The target is an MPN domain-containing protein from Sphingomonadaceae.

Target sequence: MPDDPVPILITDPHAVIRLLADLGDATLERATVLYLDPNWIYLGRLDFDGTSEQVAPPLRAIIAEALRLDAARLILAHNHPGGDPRPSAADLDYTRTLARVAEALDMMLADHLILAAGQVTSLFDVRLL

Starting minibinder: MSELERLRAEYERAMREFEEFLRKRRNGENNDREARREALRKMRANMVAWLNYVAKEYRRRRR

The two are predicted to dock like this:
């Protein structure tokens, strides 16, 4: 019997505020991976700490949790405590690698979000810069 | 009508439109790759607009 759709995490303002507080107020780079099922229902999250200038979560950890949760979609978010919303070359390379690995496993990296200076930008939209 | 509610509704609609393309692909139905790519772009843009509006309201209310 089908259940009513559960609202996804990203459309819940309280969950968004929590994500913004966790990443936006951090003084070091941090990253969060949100795990979602094929209907965008929230399954769980992992959080990673980095340095003041870099965070590069281990791909093995991201994928292991995705498989454990039977996730179909991933959203990656990280902050830039210095306030520059532009992705680095390392951010772009990491994102491309994660997207390729996810696709090989029949999953989707739906977006990579950067939180900087109280604003959110999408890495997949940066081609327009 | 609240800007917050409007932006959330637009994001949810864009997400449903993109999900329809994914459903068609799973079922082996032909779908327009260009239209699917555009639906994904719209979903991402609406998500970003929604998130930024919530962030602005959160900062304003903390004062």

All structures and outcomes below are computed predictions, plausible but unconfirmed by measurement.

Imagine a candidate that differs from the template (the best design so far, initially the starting one) only by E12A and L51T. The binder's E12 rests against target T11, and its L51 against target V16 and V120. How would its affinity compare?

Predicted affinity is lower, so the template stays. The candidate cannot be placed reliably on the target. Small, polar threonine probably fills the space between the valines poorly, though the two changes are not separated.

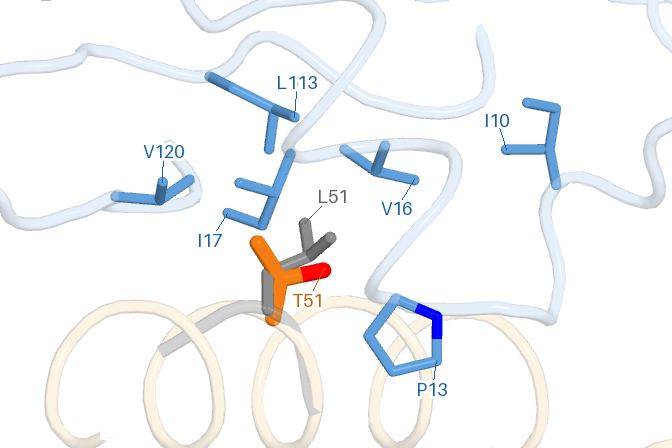
L51T near target V16 and V120, with the old side chain gray, the new one orange and target residues blue. Here and below, any dashes link polar atoms that lie close in one sampled model; the discussion ignores those that don't recur across predictions.

The binder's F18 lies against target W40 and M108, while its A45 grazes target D125. With F18N and A45V, would you call the result a stronger or weaker binder?

Weaker, by prediction, with no dependable bound structure, and neither change is kept. A plausible cause is that asparagine cannot cover two greasy side chains as a phenyl ring does.

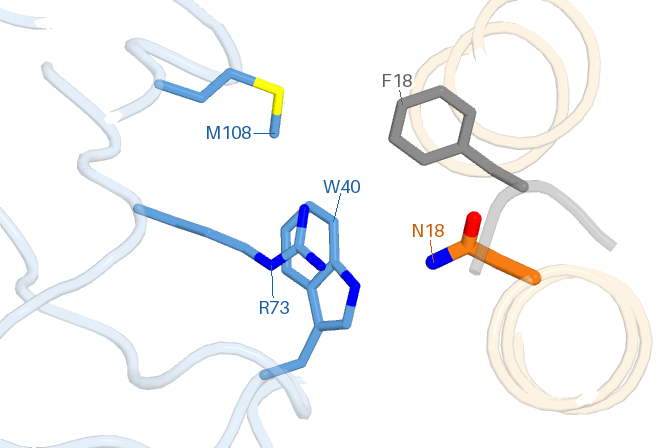
F18N beside target W40, R73 and M108.

On the binder's first helix, R8 skims target T11 and P13, and E12 touches that same threonine. Does a candidate with R8K and E12Q bind more tightly or more loosely than the template?

Neither: it is predicted to bind about as well, and the template stands. Neither new residue holds a lasting contact. Elsewhere, binder Y58 reaches target A21, binder F18 leaves target W40, and binder W50 loses its hydrogen bond to the backbone of target I10. The original side chains at 8 and 12 seem dispensable.

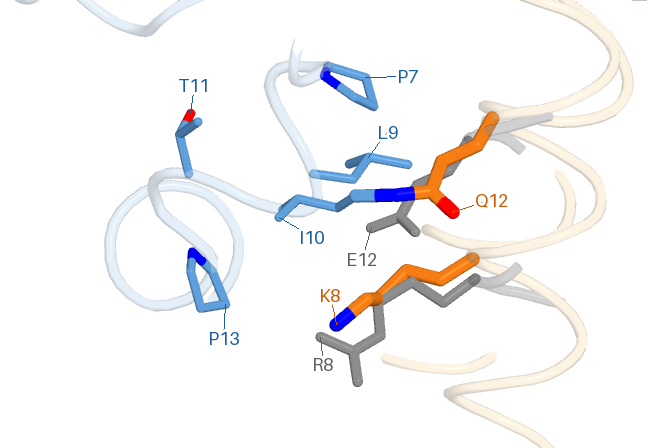
R8K and E12Q near target I10, T11 and P13.

Suppose E12N alters the binder's contact with target T11, and L40R replaces the second-helix leucine that meets target M108. How would affinity compare?

It is computed to be lower, with the binding geometry unresolved, and both changes are dropped. Since position 12 tolerates glutamine, suspicion falls on L40R, which would put a positive charge beside the target's nonpolar M108 and near its R73.

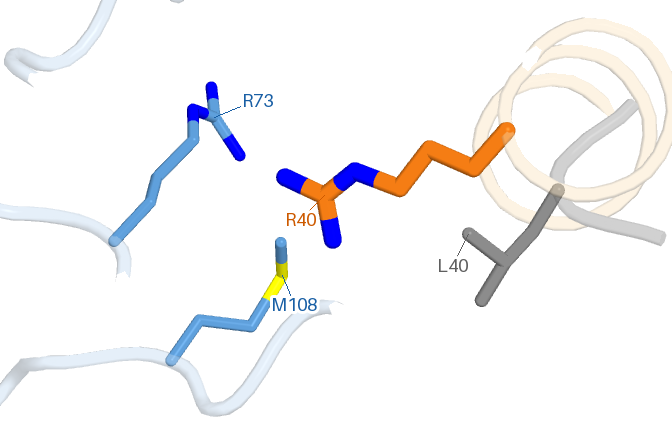
L40R beside target R73 and M108.

Binder R44 hydrogen-bonds to the backbone of target A110 and lies against target D111 and F124, whereas binder R62 only brushes target D25. Would R44Y with R62M make a stronger or weaker binder?

A weaker one, in the model, and it is set aside without a trustworthy placement. R44 has more to lose: tyrosine probably cannot reproduce its backbone bond, and offers no positive charge to the nearby aspartate.

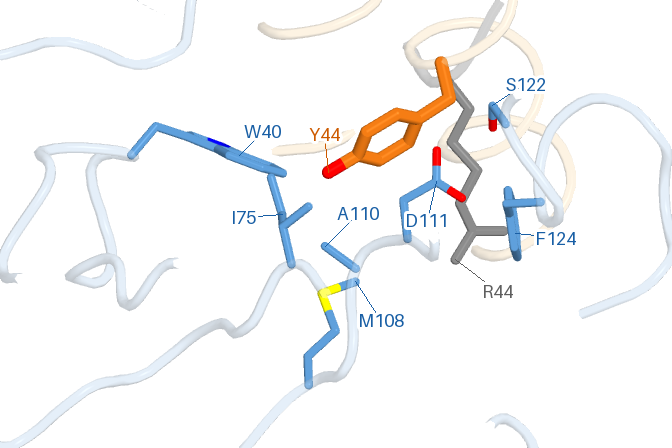
R44Y among target A110, D111 and F124.

The binder's W50 covers target T11 and P13 and hydrogen-bonds to the backbone of target I10, while its Y58 leans on target I17. With W50Q and Y58L, is binding tighter or looser?

Looser, as predicted here, so the template is unchanged. No clear complex emerges. Two aromatic rings go at once, and lost surface likely matters more than the hydrogen bond, which the R8K and E12Q candidate sheds without evident cost.

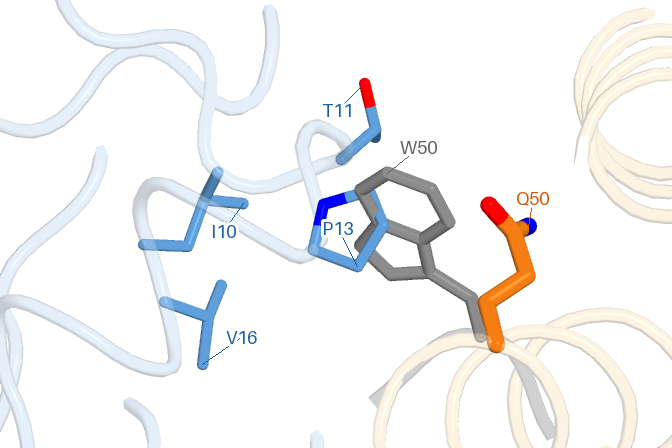
W50Q near target I10, T11, P13 and V16.

Picture the template with E19W and R59S. Binder E19 touches and hydrogen-bonds to target W40, and binder R59 does likewise with target G118, through its backbone. What happens to affinity?

Modelled affinity falls, the fit becomes uncertain, and the pair is discarded. Tryptophan cannot accept a hydrogen bond as glutamate does, and serine is probably too short to reach the target backbone. Either could be responsible.

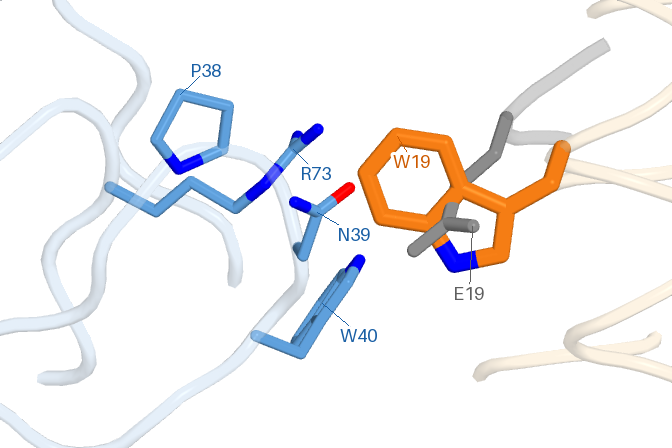
E19W near target N39, W40 and R73.

Binder V48, midway along the second helix, sits against target S122. Would V48K alone give a stronger or weaker binder?

Weaker, the prediction says, and valine stays. The new contacts cannot be read with confidence, but a long, charged lysine may be hard to accommodate and keep hydrated where the helix lies against a target strand.

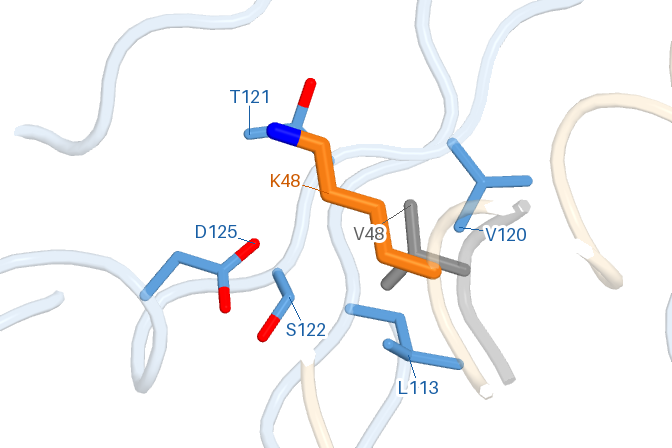
V48K beside target V120, T121 and S122.

W50S removes the binder's ring from target I10, T11 and P13, and N52L replaces an asparagine that touches target V120 and hydrogen-bonds to its backbone. Does this candidate hold on more tightly or more loosely?

More loosely, by computation, with no settled position on the target, so it is not carried forward. Serine offers little packing surface and leucine's side chain cannot hydrogen-bond, so both may contribute.

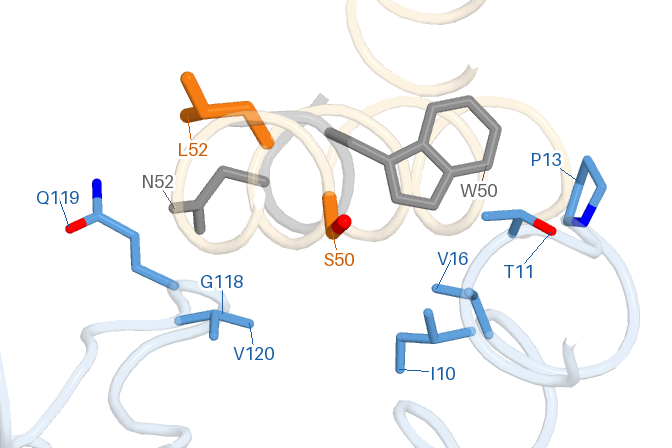
W50S and N52L, overlaid on the template's pose, near target I10, T11, P13 and V120.

Consider a candidate whose only change is Y11D, at a first-helix tyrosine nestled against target I10 and T11. How would its affinity compare?

Expected affinity is lower, and the template remains. The bound arrangement is unclear, but the likely trouble is trading a broad ring for a short, charged group beside a hydrophobic isoleucine.

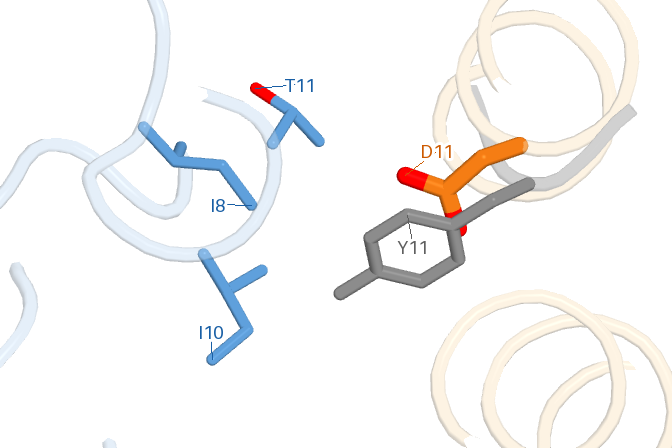
Y11D, overlaid on the template's pose, near target I8, I10 and T11.

Binder L40 contacts target M108, and binder R59 bonds to the backbone of target G118. If L40K and R59K are made, is the binder stronger or weaker?

It is predicted to be weaker, lacks a reliable placement, and is dropped. As with L40R, charge may suit the methionine poorly. Lysine at 59 keeps its charge but may miss arginine's hydrogen-bonding geometry.

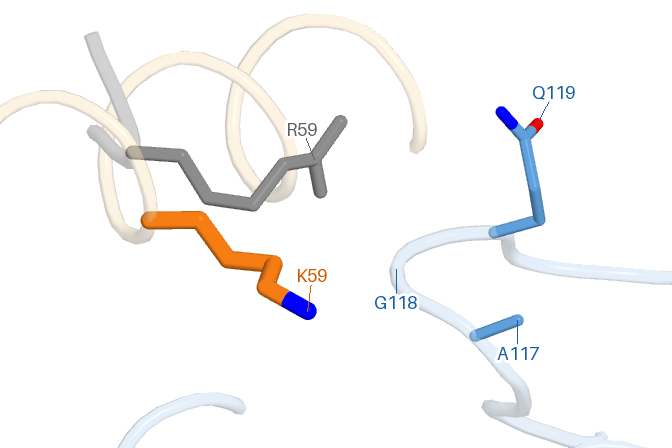
R59K near target A117, G118 and Q119.

The binder's M47, on the second helix, lies against target I10 and D111. Can you tell whether M47F binds more tightly or more loosely?

More tightly, by prediction, and this candidate becomes the template. F47 keeps target I10 and exchanges the aspartate for target I75 and L113. Binder V48 gains target T121, while binder W50 gains target V16 and gives up its backbone hydrogen bond. The rigid ring probably fills this hydrophobic patch better than flexible methionine.

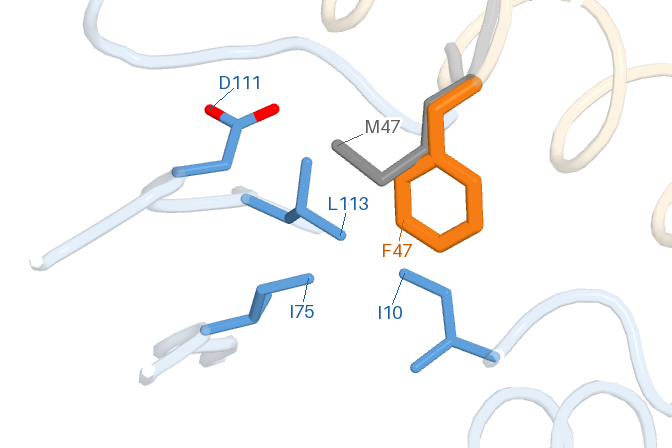
M47F among target I10, I75, D111 and L113.

Now imagine adding R8Q and E20G. In this template, binder R8 touches and hydrogen-bonds to target T11, while binder E20 has no persistent partner on the target. How would affinity compare?

Computed affinity is higher, and both changes join the template. Q8 preserves the contacts with target T11. Binder R44 gains a salt bridge to target D111, although binder F47 loses target L113 and binder V48 loses target S122. The salt bridge may help, but the contacts do not reveal which change matters.

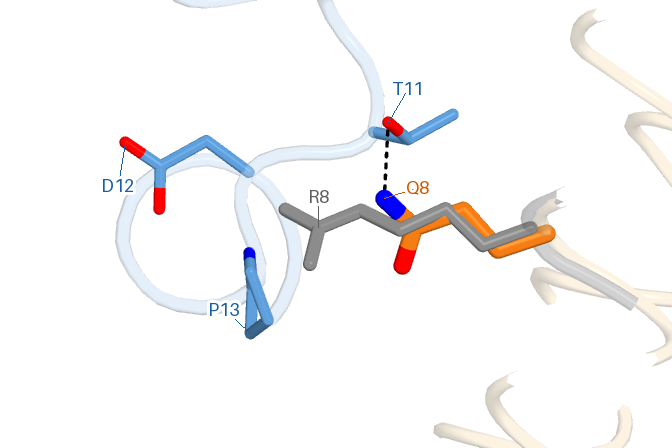
R8Q near target T11, D12 and P13.

Binder M43 rests on target W40, and binder R44 engages the target's A110 backbone, D111 and F124. Would you call a candidate with M43E and R44Q stronger or weaker?

Far weaker in the prediction, with no credible complex, and the template is retained. Glutamine cannot form the salt bridge, and glutamate puts a charge where methionine covered the tryptophan. The damage may come from either or both.

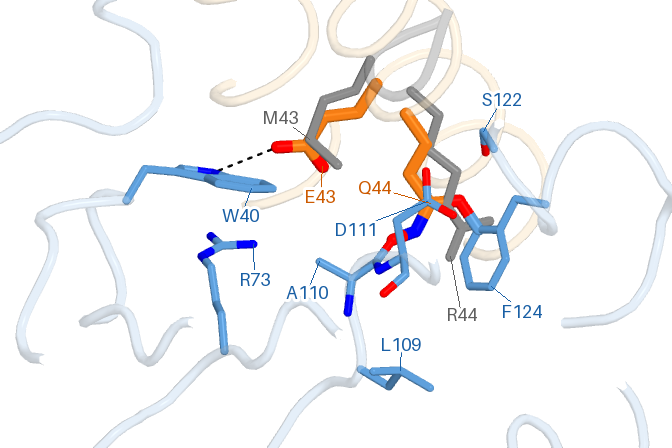
M43E and R44Q near target W40, A110, D111 and F124.

Binder K24, on the first helix, makes no consistent contact with the target. Does K24A bind more tightly or more loosely?

Neither; modelled binding is about the same, and lysine stays. Alanine does not engage the target either, which suggests that this position lies outside the interface.

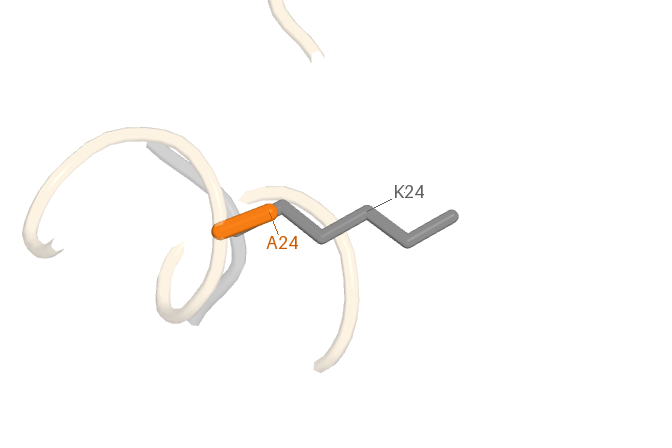
K24A, with no target residue close enough to draw.

Take a candidate with M43Y and L51I. Binder M43 meets target W40, and binder L51 now nestles among target V16, L113 and V120. Where would its affinity stand?

Far below the template's, by prediction, so both changes are dropped. Without a dependable structure the reasons are tentative: tyrosine may crowd the tryptophan, and isoleucine, branched near the backbone like the earlier threonine, may fit poorly despite being as hydrophobic as leucine.

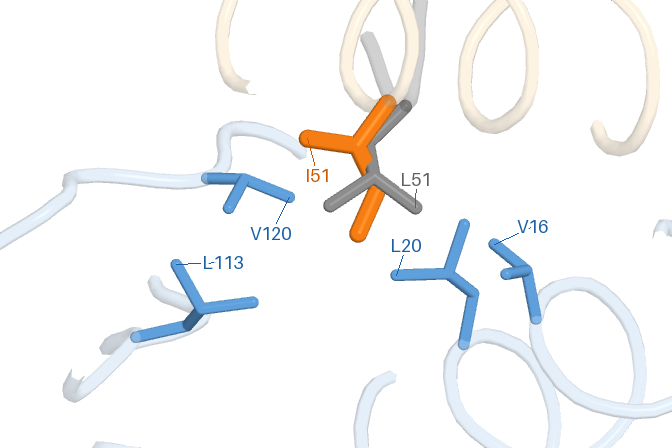
L51I among target V16, L20, L113 and V120.

The binder's Y11 lies against target I10 and T11, while its E17 has no regular contact with the target. Do Y11F and E17V make a stronger or weaker binder?

A far stronger one, as computed, and it becomes the template. F11 keeps both contacts and adds target W40, which binder F18 relinquishes. Binder V17 stays clear of the interface. Together with Y11D, this suggests that position 11 suits a nonpolar ring, although an indirect contribution from E17V cannot be excluded.

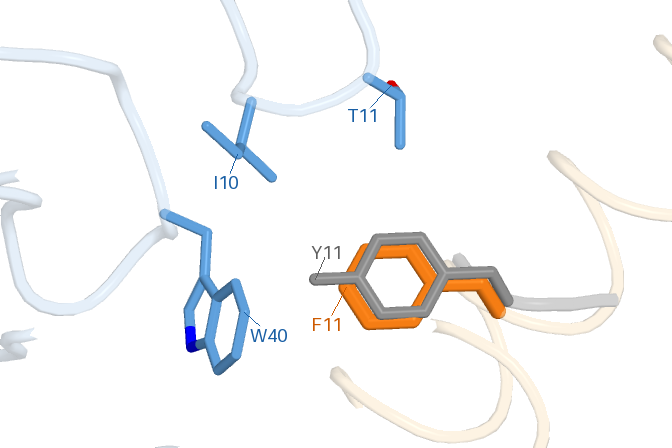
Y11F beside target I10, T11 and W40.

Binder L22 only just reaches target R73 and M108, and binder Y58 lies on target I17 and A21. With L22E and Y58E, is binding tighter or looser?

Tighter, the model predicts, and both changes are kept. E22 grazes target R73, while E58 retains target I17 but loses the alanine. Attraction between binder E22 and that arginine may help, but these sparse contacts do not really explain the gain.

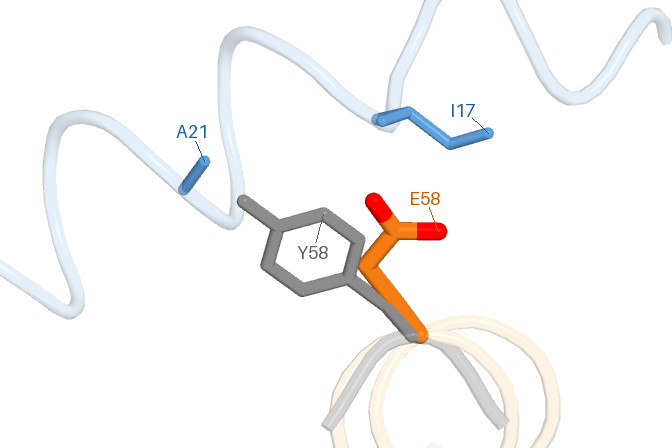
Y58E beside target I17 and A21.

That candidate is the best overall. It carries R8Q, Y11F, E17V, E20G, L22E, M47F and Y58E, and is predicted to bind far better than the starting design, through a confidently modelled interface.

Final sequence: MSELERLQAEFERAMRVFEGFERKRRNGENNDREARREALRKMRANFVAWLNYVAKEERRRRR

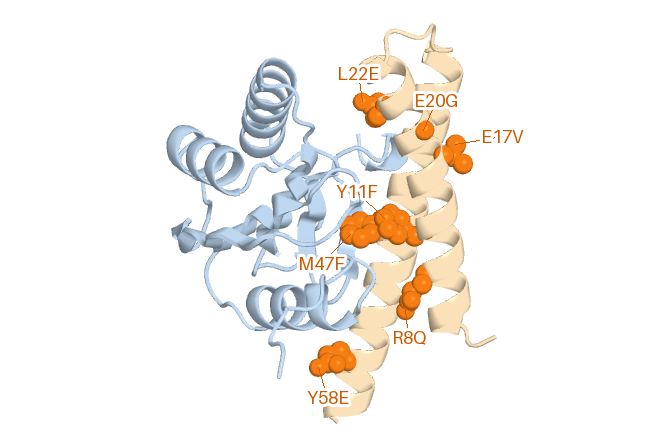
The whole final complex, with the target pale blue, the binder pale orange and side chains that differ from the start as orange spheres.

For this target, the predictions favor a hydrophobic core drawn from both binder helices. Phenylalanine at 47 meets target I10 and I75, and is the only improvement traced to a single change. Phenylalanine at 11 spans target I10, T11 and W40. Around them, binder W50 covers target T11 and V16, binder L51 fits among target V16, L20, L113 and V120, and binder V48 lies against target T121 and S122. The target's W40 also takes the binder's M15 and M43, and its M108 takes the binder's F18 and L40.

The predictions also favor keeping the polar anchors: binder R44, N52 and R59 hydrogen-bond to the target backbone at A110, V120 and G118 respectively, and binder E19 pairs with target W40 and R73. Binder positions 8, 24 and 58 appear more forgiving. The clearest things to avoid are aspartate at 11 and lysine at 48. Paired changes argue, less directly, against positive charge at 40, branching near the backbone at 51, smaller polar residues at 18 or 50, and replacing M43 or the polar anchors.